# Fitting a minibinder to L-fucose mutarotase

On the surface of bacterial L-fucose mutarotase, a loop dotted with valine, proline and aspartate runs into a helix lined with charged side chains. A helical minibinder of 82 residues covers this patch and reaches a neighbouring strand and a second loop. All structures and outcomes here are computed predictions, untested by experiment.

Target sequence: MLKGIPSLLSPELLKIMMEMGHGDELVLGDGNFPAASCAQRLIRLDGHGVPEILDAILSLFPLDTYVDAPVAVMQVADSDPTVPVIWDEYRRIIAKHQPAKIQEIERFAFYDRARKSYAIIATGETALYANIILKKGVVKE

Starting binder: QPLTYAELRAAYLRLVVEAARAQARRVLRGGSDEEIDEYVRELLEWLFSSPEEQERNFARYARYRAGLSGEEAERALARLRQ

The two are predicted to dock like this:
Amino acid sequence: MLKGIPSLLSPELLKIMMEMGHGDELVLGDGNFPAASCAQRLIRLDGHGVPEILDAILSLFPLDTYVDAPVAVMQVADSDPTVPVIWDEYRRIIAKHQPAKIQEIERFAFYDRARKSYAIIATGETALYANIILKKGVVKE
Amino acid sequence: QPLTYAELRAAYLRLVVEAARAQARRVLRGGSDEEIDEYVRELLEWLFSSPEEQERNFARYARYRAGLSGEEAERALARLRQ
């Protein structure tokens, strides 16, 4: 464990986050997301929900400021009654660290972006439509 | 059997509160009723601060209740808002 680094952030995850360049993307997949089949690099944090992991990541991970919406979630299917209240939790967490817009991406386009992402974290999140993509920005002095 | 706009809004709001309470219980495992209620209040404040998203969610819920999809559902929902 290190001072100033959330204990949830494993050495493997820290390494991946440090190796990612400007514009590389990191996906947090909910419990139903096909993380293993989509990932170029897979990290398992199955014992944790997305809000907890997101908060820990954003304490260190800069979001891209060269695009309108550096954060993306998966659009809820037409006629699906799910109200994805977890996205408002994401808004609270993002606003705490670095305010940024969240875009919604159609399901198949979301899968396509996830397959091109640098890494995917498989989580134990049970909320539906909880998948989130983060685009890495630059650290400014 | 069709719901009025007011009845549809009320049903939608109940679903939102139920979803928020379910989320609070997942995050605050073993939390007191007071802790859960406060978390829900905060979560709903964030939800209602996004009126465009709230209207998209309501429209999707309304389409689900009507059993419609696409443009047919949008026309029906627009008519109800009148």

In each trial, a script introduces mutations into the running best, the most favourably predicted binder so far.

## The target's valines and charged helix

Trial 1 makes A19L and E53A. The binder's Ala19, in its first helix, rests on the target's Val85. Its Glu53, in the third helix, forms a salt bridge with the target's Arg91 but sits near the like-charged Asp88. Relative to the starting design, predicted affinity is raised, and this becomes the running best.

Leu19 reaches both Val83 and Val85 of the target, while Ala53 makes no lasting contact. The binder's Leu15 and Val16 leave Val83, and its Gln23 leaves Val85. Better coverage of the valines by one side chain, relief of charge repulsion, or both could explain the gain.

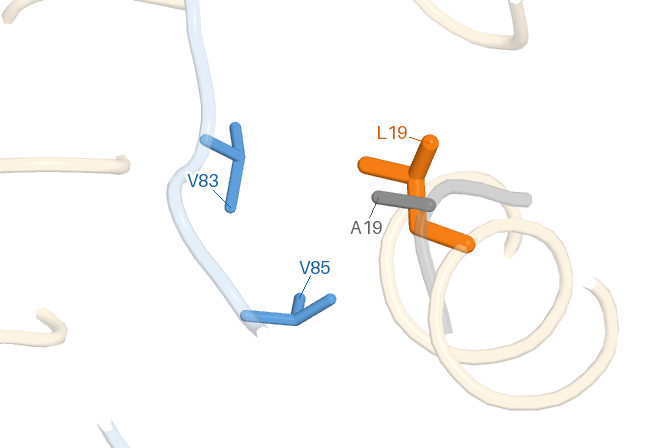
A19L beside the target's Val83 and Val85, with the old side chain gray, the new one orange and target residues blue. In every panel, a dashed line is a polar contact in that particular model; the discussion ignores those that don't recur across predictions.

Trial 2 pairs Y39W with R56D. The binder's Tyr39, in the second helix, hydrogen-bonds to the target's Glu89 and lies against Arg92, while its Arg56, in the third, forms a salt bridge with the target's Glu104. The variant is predicted to be a far weaker binder than the running best, with no reliable placement on the target. Tryptophan lacks the tyrosine hydroxyl, and aspartate would face Glu104 with a like charge, so either could be responsible.

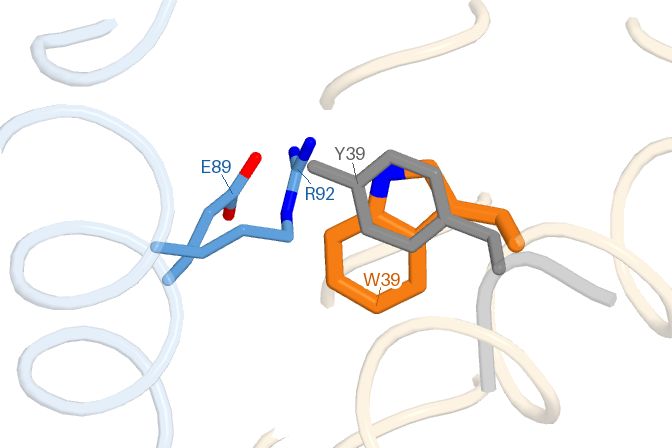
Y39W with the target's Glu89 and Arg92.

Trial 3 combines E42A and R56I. The binder's Glu42, in the second helix, leans on the target's Arg92, and its Arg56 pairs with the target's Glu104. Carrying both mutations, the binder is severely impaired in predicted binding, and its position is uncertain. Each removes a charge that complements the target. Neither replacement tried for Arg56 can keep its salt bridge, though both come with a second mutation.

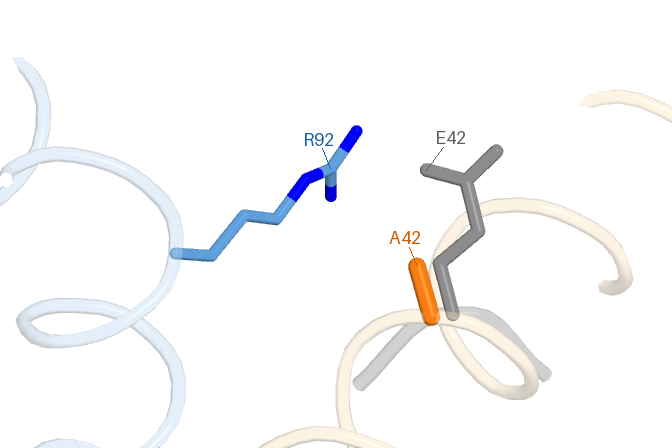
E42A laid onto the earlier design's pose, beside the target's Arg92.

Trial 4 brings Q23D, R26K and W46F. In the binder's first helix, Gln23 touches the target's Ile86 and hydrogen-bonds to Glu89, and Arg26 grazes the target's Thr126. In the second helix, Trp46 lies across the target's Arg91, Arg92 and Ala95. These mutations likely make the binder far looser than the running best. No dependable complex emerges, but an acid beside Glu89 and a smaller ring against the arginines are both plausible costs.

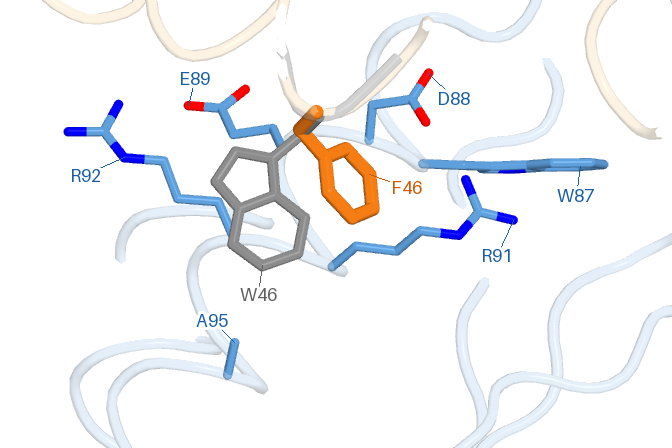
W46F laid onto the earlier design's pose, with the target's Asp88, Arg91, Arg92 and Ala95.

## The aspartate loop and the neighbouring helix

Trial 5 makes E42I and R60Y. The binder's Glu42 touches the target's Arg92. Its Arg60, in the third helix, lies along the target's Val76 and Asp78 and hydrogen-bonds to the backbone of Asp80 and Thr82. Introduced into the running best, the pair produces a large predicted loss in binding and leaves the docking unresolved. Tyrosine probably cannot reproduce arginine's spread of hydrogen bonds, and isoleucine gives up the charge facing Arg92.

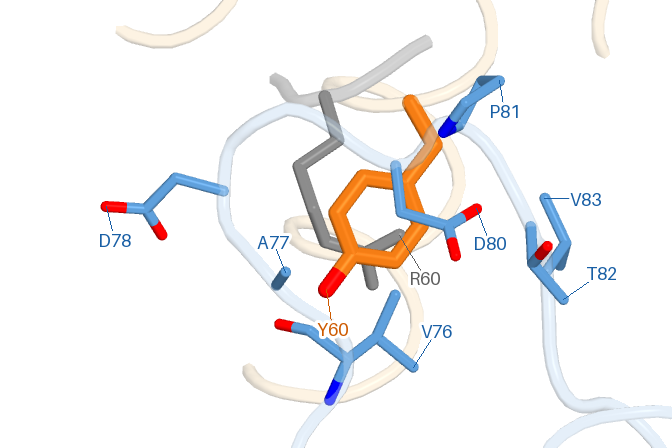
R60Y laid onto the earlier design's pose, beside the target's loop from Val76 to Val83.

Trial 6 joins R26K, W46F and N57Y. The binder's Arg26 brushes the target's Thr126, Trp46 covers the target's Arg91, Arg92 and Ala95, and Asn57, in the third helix, meets the target's Val83. The mutations badly compromise predicted affinity, and the binder finds no convincing position. Tyrosine may crowd Val83, though R26K and W46F, shared with trial 4, are also suspects.

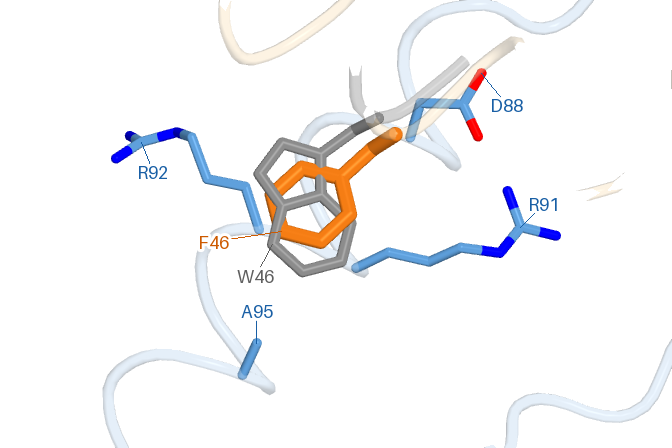
W46F with the target's Asp88, Arg91, Arg92 and Ala95.

For trial 7, consider Q23D, S49D and P51R. The binder's Gln23 contacts the target's Ile86 and Glu89, while its Ser49 and Pro51, flanking the turn between the second and third helices, have no regular partner. Predicted affinity is sharply lowered, with no trustworthy pose. Only Q23D alters an established contact, which suggests repulsion from Glu89, but the other two could disturb the turn.

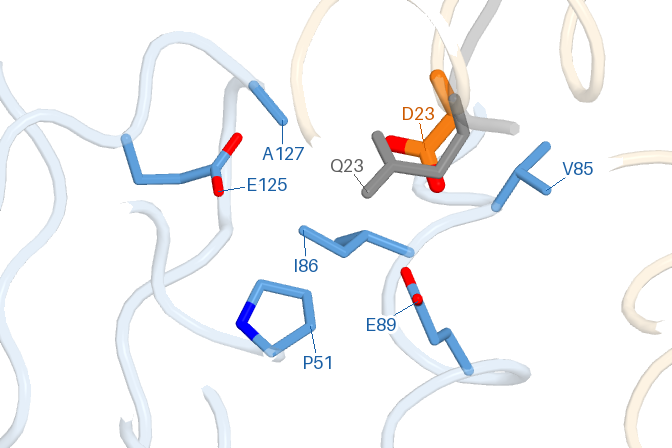
Q23D with the target's Val85, Ile86 and Glu89.

Trial 8 introduces L47R and R63D. The binder's Leu47, in the second helix, sits against the target's Val85 and Asp88, and its Arg63, in the third, hydrogen-bonds to the backbone of the target's Asp78. This variant is expected to bind far more weakly than the running best and cannot be placed with confidence. Likely costs are a charge against the nonpolar Val85 and an acid beside an already acidic loop.

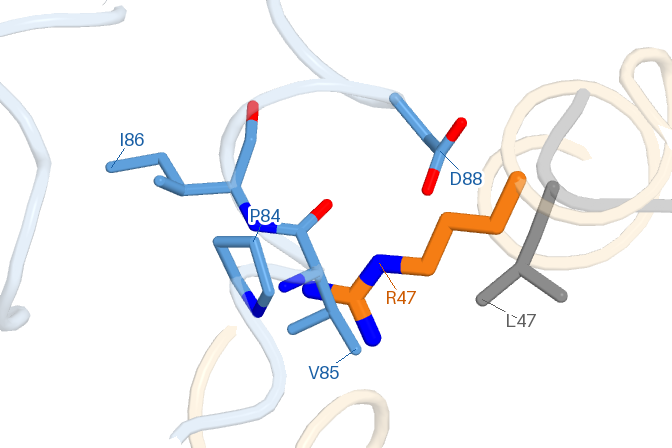
L47R laid onto the earlier design's pose, with the target's Val85 and Asp88.

## Around Val85, Glu89 and the second loop

Trial 9 changes two binder leucines with L19T and L43Y. Leu19 covers the target's Val83 and Val85, and Leu43, in the second helix, nestles against the target's Asp88 and Glu89. With this pair, modelled binding is heavily impaired and no clear arrangement appears. Threonine offers the valines less nonpolar surface, and tyrosine may be too bulky to fit against the target's helix.

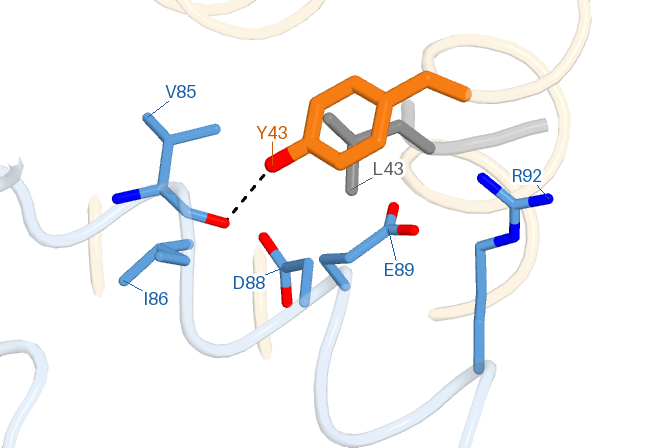
L43Y with the target's Val85, Asp88, Glu89 and Arg92.

Trial 10 makes L19A, R26Q and Y39R. The binder's Leu19 spans the target's two valines, Arg26 skims the target's Thr126, and Tyr39 meets the target's Glu89 and Arg92. Together, the mutations are predicted to make the binder much looser than the running best.

Ala19 keeps only Val85, although the binder's Val16 and Leu43 pick up Val83 and Val85, respectively. Gln26 hydrogen-bonds to the target's Glu125 and Thr126. Arg39 forms a salt bridge with Glu89 but approaches the positive Arg92. Elsewhere, the binder's Gln23 loses its hydrogen bond, Glu42 leaves Arg92 and Trp46 leaves Ala95. The new polar contacts apparently cannot offset the lost packing and the repulsion.

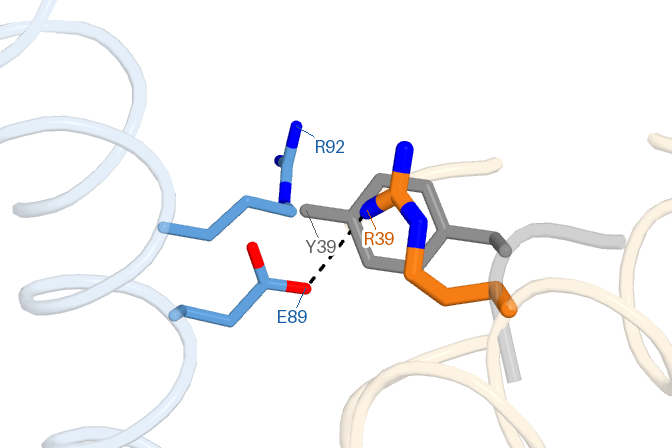
Y39R with the target's Glu89 and Arg92.

Trial 11 combines R26K, E38A and Y61F. The binder's Arg26 only just reaches the target's Thr126, and neither Glu38, in the second helix, nor Tyr61, in the third, keeps a steady hold on the target. The set produces a predicted gain in binding and becomes the running best.

Lys26 forms a salt bridge with the target's Glu125 and a hydrogen bond to Thr126, while Ala38 and Phe61 stay off the interface. The lysine is the most visible explanation, though the other two could help through the binder's own fold. Its presence here also shifts suspicion in trials 4 and 6 toward the accompanying mutations.

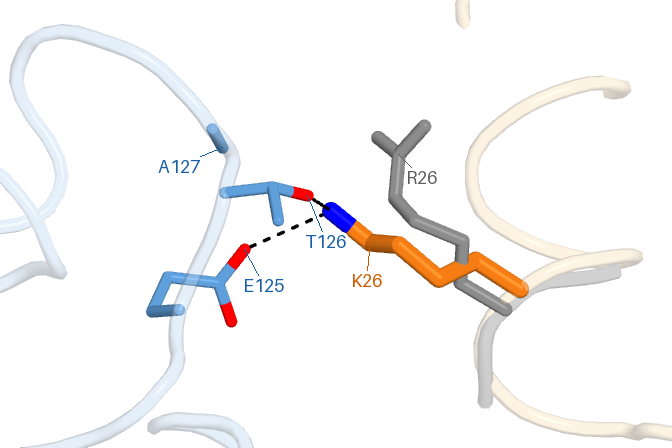
R26K with the target's Glu125, Thr126 and Ala127.

## The arginine face and its margins

Trial 12 pairs W46F and L47R. In the new running best, the binder's Trp46 covers the target's Asp88, Arg91, Arg92 and Ala95, and its backbone hydrogen-bonds to Arg91. Its Leu47 touches the target's Val85 and Asp88. The mutations greatly compromise computed affinity.

Phe46 retains only the arginines, and Arg47 only Asp88. The binder's Leu19 and Asn57 both leave Val83, and its Ser50 loses a hydrogen bond to Arg91. Thinner packing here seems to loosen the surrounding interface too.

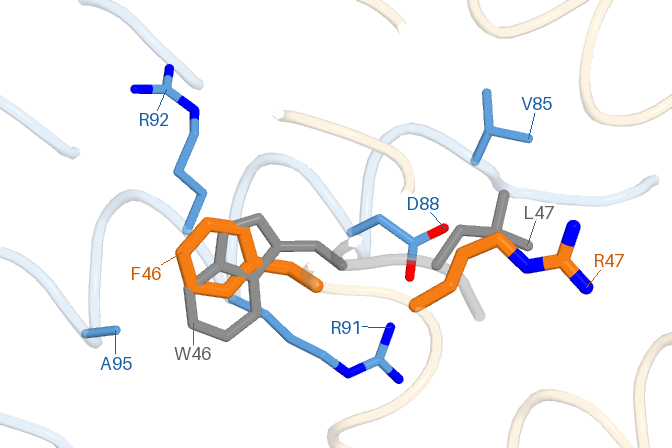
W46F and L47R with the target's Val85, Asp88, Arg91, Arg92 and Ala95.

For trial 13, consider R29P and Y39H. Arg29 sits in a binder loop without a steady target contact, and Tyr39 touches and hydrogen-bonds to the target's Glu89. Predicted affinity is neither appreciably raised nor lowered, so the running best stays.

Pro29 remains away from the target. His39 keeps the hydrogen bond and also touches Arg92, although the binder's Gln23 loses its bond to Glu89, and Trp46 and Ser49 lose theirs to Arg91. A modest, polar ring appears able to stand in for tyrosine.

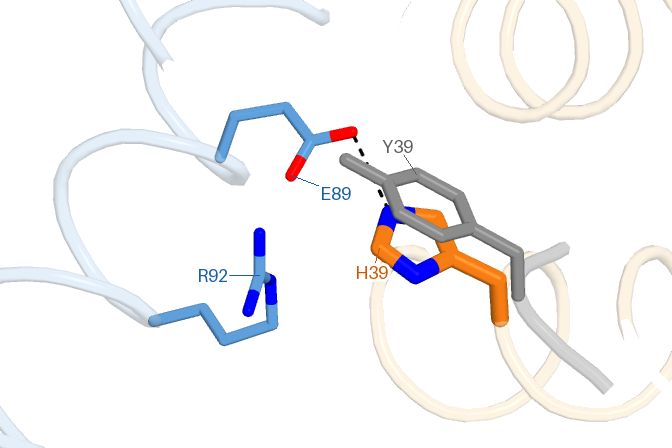
Y39H with the target's Glu89 and Arg92.

Trial 14 makes R60K and L80V. The binder's Arg60 lies on the target's Val76 and Asp78 and bonds to the backbone of Asp80 and Thr82. The binder's Leu80, in its fourth helix, touches the target's Pro81. The variant is predicted to be a weaker binder than the running best.

Lys60 keeps Asp78 and bonds to the backbone of Ala77 and Asp80, but gives up Val76 and Thr82. Val80 no longer holds Pro81. Both substitutions preserve chemical character, so shape and reach probably matter along this loop.

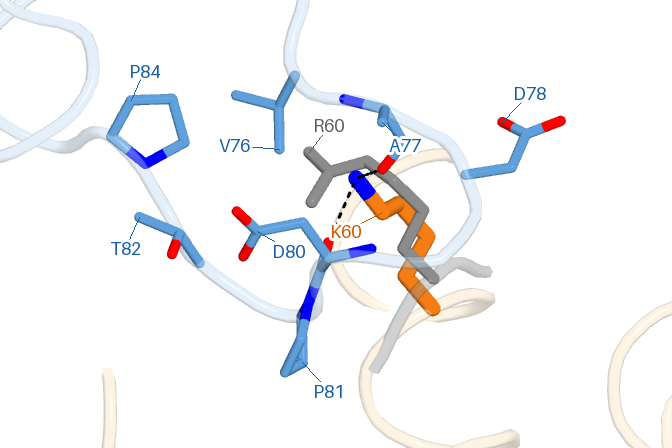
R60K beside the target's Val76, Ala77, Asp78, Asp80 and Thr82.

Trial 15 brings L47R and S49D. The binder's Leu47 meets the target's Val85 and Asp88, and its Ser49 now hydrogen-bonds to the target's Arg91. Carrying both changes, the binder is greatly impaired in predicted binding.

Arg47 gains a salt bridge with Asp88 but abandons Val85, and Asp49 scarcely reaches Arg91. The binder's Arg63 gains a salt bridge with the target's Asp78, while its Asn57 leaves Val83. Again, added charge pairs seem a poor trade for contact with the valines.

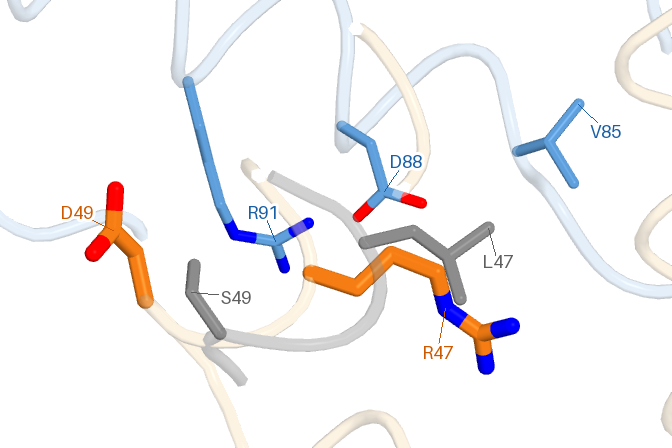
L47R and S49D with the target's Val85, Asp88 and Arg91.

## Along the target's helix

Trial 16 combines Q23D and Y39H. The binder's Gln23 and Tyr39 both touch and hydrogen-bond to the target's Glu89, and Gln23 also meets Ile86. The pair likely makes the binder much looser, and its pose is unresolved. Trial 13 tolerated both His39 and the loss of the Gln23 hydrogen bond, so the aspartate's negative charge or shorter reach is the likelier problem.

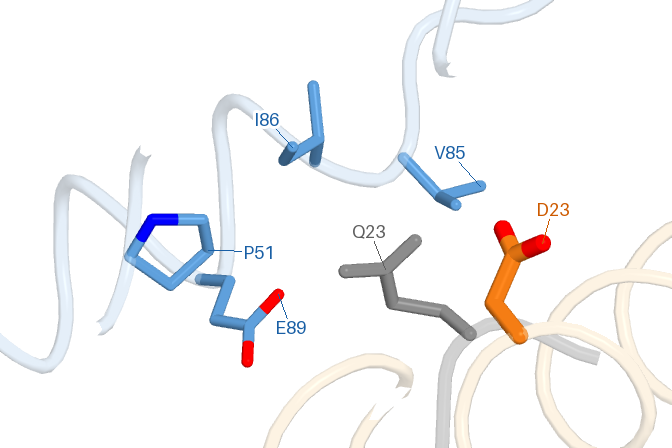
Q23D laid onto the earlier design's pose, with the target's Val85, Ile86 and Glu89.

Trial 17 makes Q23D, W46F and L47R. The binder's Gln23 meets the target's Ile86 and Glu89, Trp46 stretches from the target's Asp88 to Ala95, and Leu47 rests on its Val85 and Asp88. The combination produces a large loss in modelled binding, with no credible docking. The changes at 46 and 47 already fared poorly together, so this says little more about Q23D.

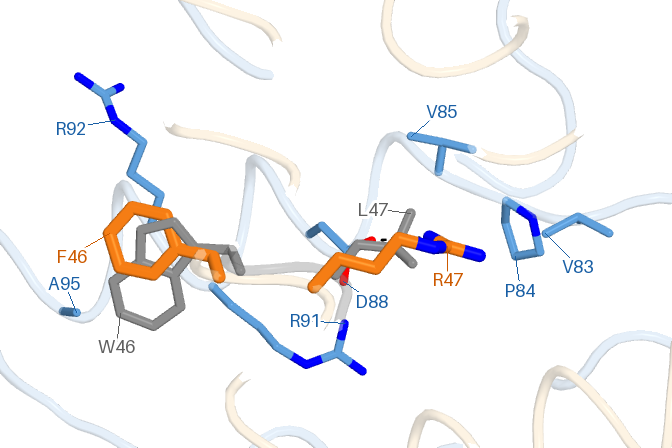
W46F and L47R with the target's Val85, Asp88, Arg91, Arg92 and Ala95.

Trial 18 introduces Y12F, W46F and A73V. The binder's Tyr12, in the first helix, grazes the target's Val83, Trp46 covers the target's helix around Arg91, and Ala73, in the fourth helix, has no lasting target contact. The mutations severely compromise predicted affinity and leave the binder's placement in doubt. Losing tryptophan's broad ring is the likeliest cause, since every variant with W46F fares badly, although none tests it alone.

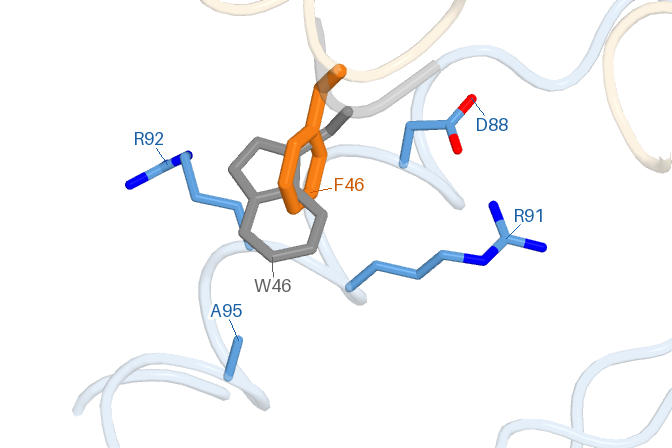
W46F against the target's Asp88, Arg91, Arg92 and Ala95.

## The whole interface

The best design comes from trial 11 and carries A19L, R26K, E38A, E53A and Y61F. It is predicted to bind far better than the start, with a confidently modelled interface.

Final binder: QPLTYAELRAAYLRLVVELARAQARKVLRGGSDEEIDAYVRELLEWLFSSPEAQERNFARFARYRAGLSGEEAERALARLRQ

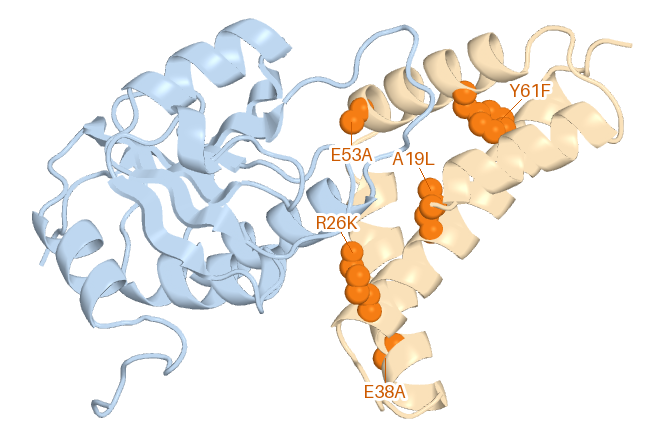
The final complex, with the target pale blue, the binder pale orange and side chains that differ from the start as orange spheres.

## What this target wants

Because the mutations come in groups, the preferences at single positions are inferences. The predictions favor a nonpolar centre: leucines at binder positions 19, 43 and 47 against the target's Val83, Val85, Asp88 and Glu89, and tryptophan at 46 across its Arg91, Arg92 and Ala95.

Around that centre, they favor neutral hydrogen-bonding partners for the target's Glu89, with glutamine at binder position 23 and tyrosine or histidine at 39. The favored charges complement the target: the binder's Lys26 at Glu125, Glu42 at Arg92 and Arg56 at Glu104. Along the target's aspartate loop, the best design keeps Arg60 for backbone hydrogen bonds and Leu80 to reach Pro81.

The predictions argue against shrinking the binder's side chains at 19 and 46, placing acids beside the target's Glu89, Glu104 or Asp78, and trading packing on its valines for a salt bridge.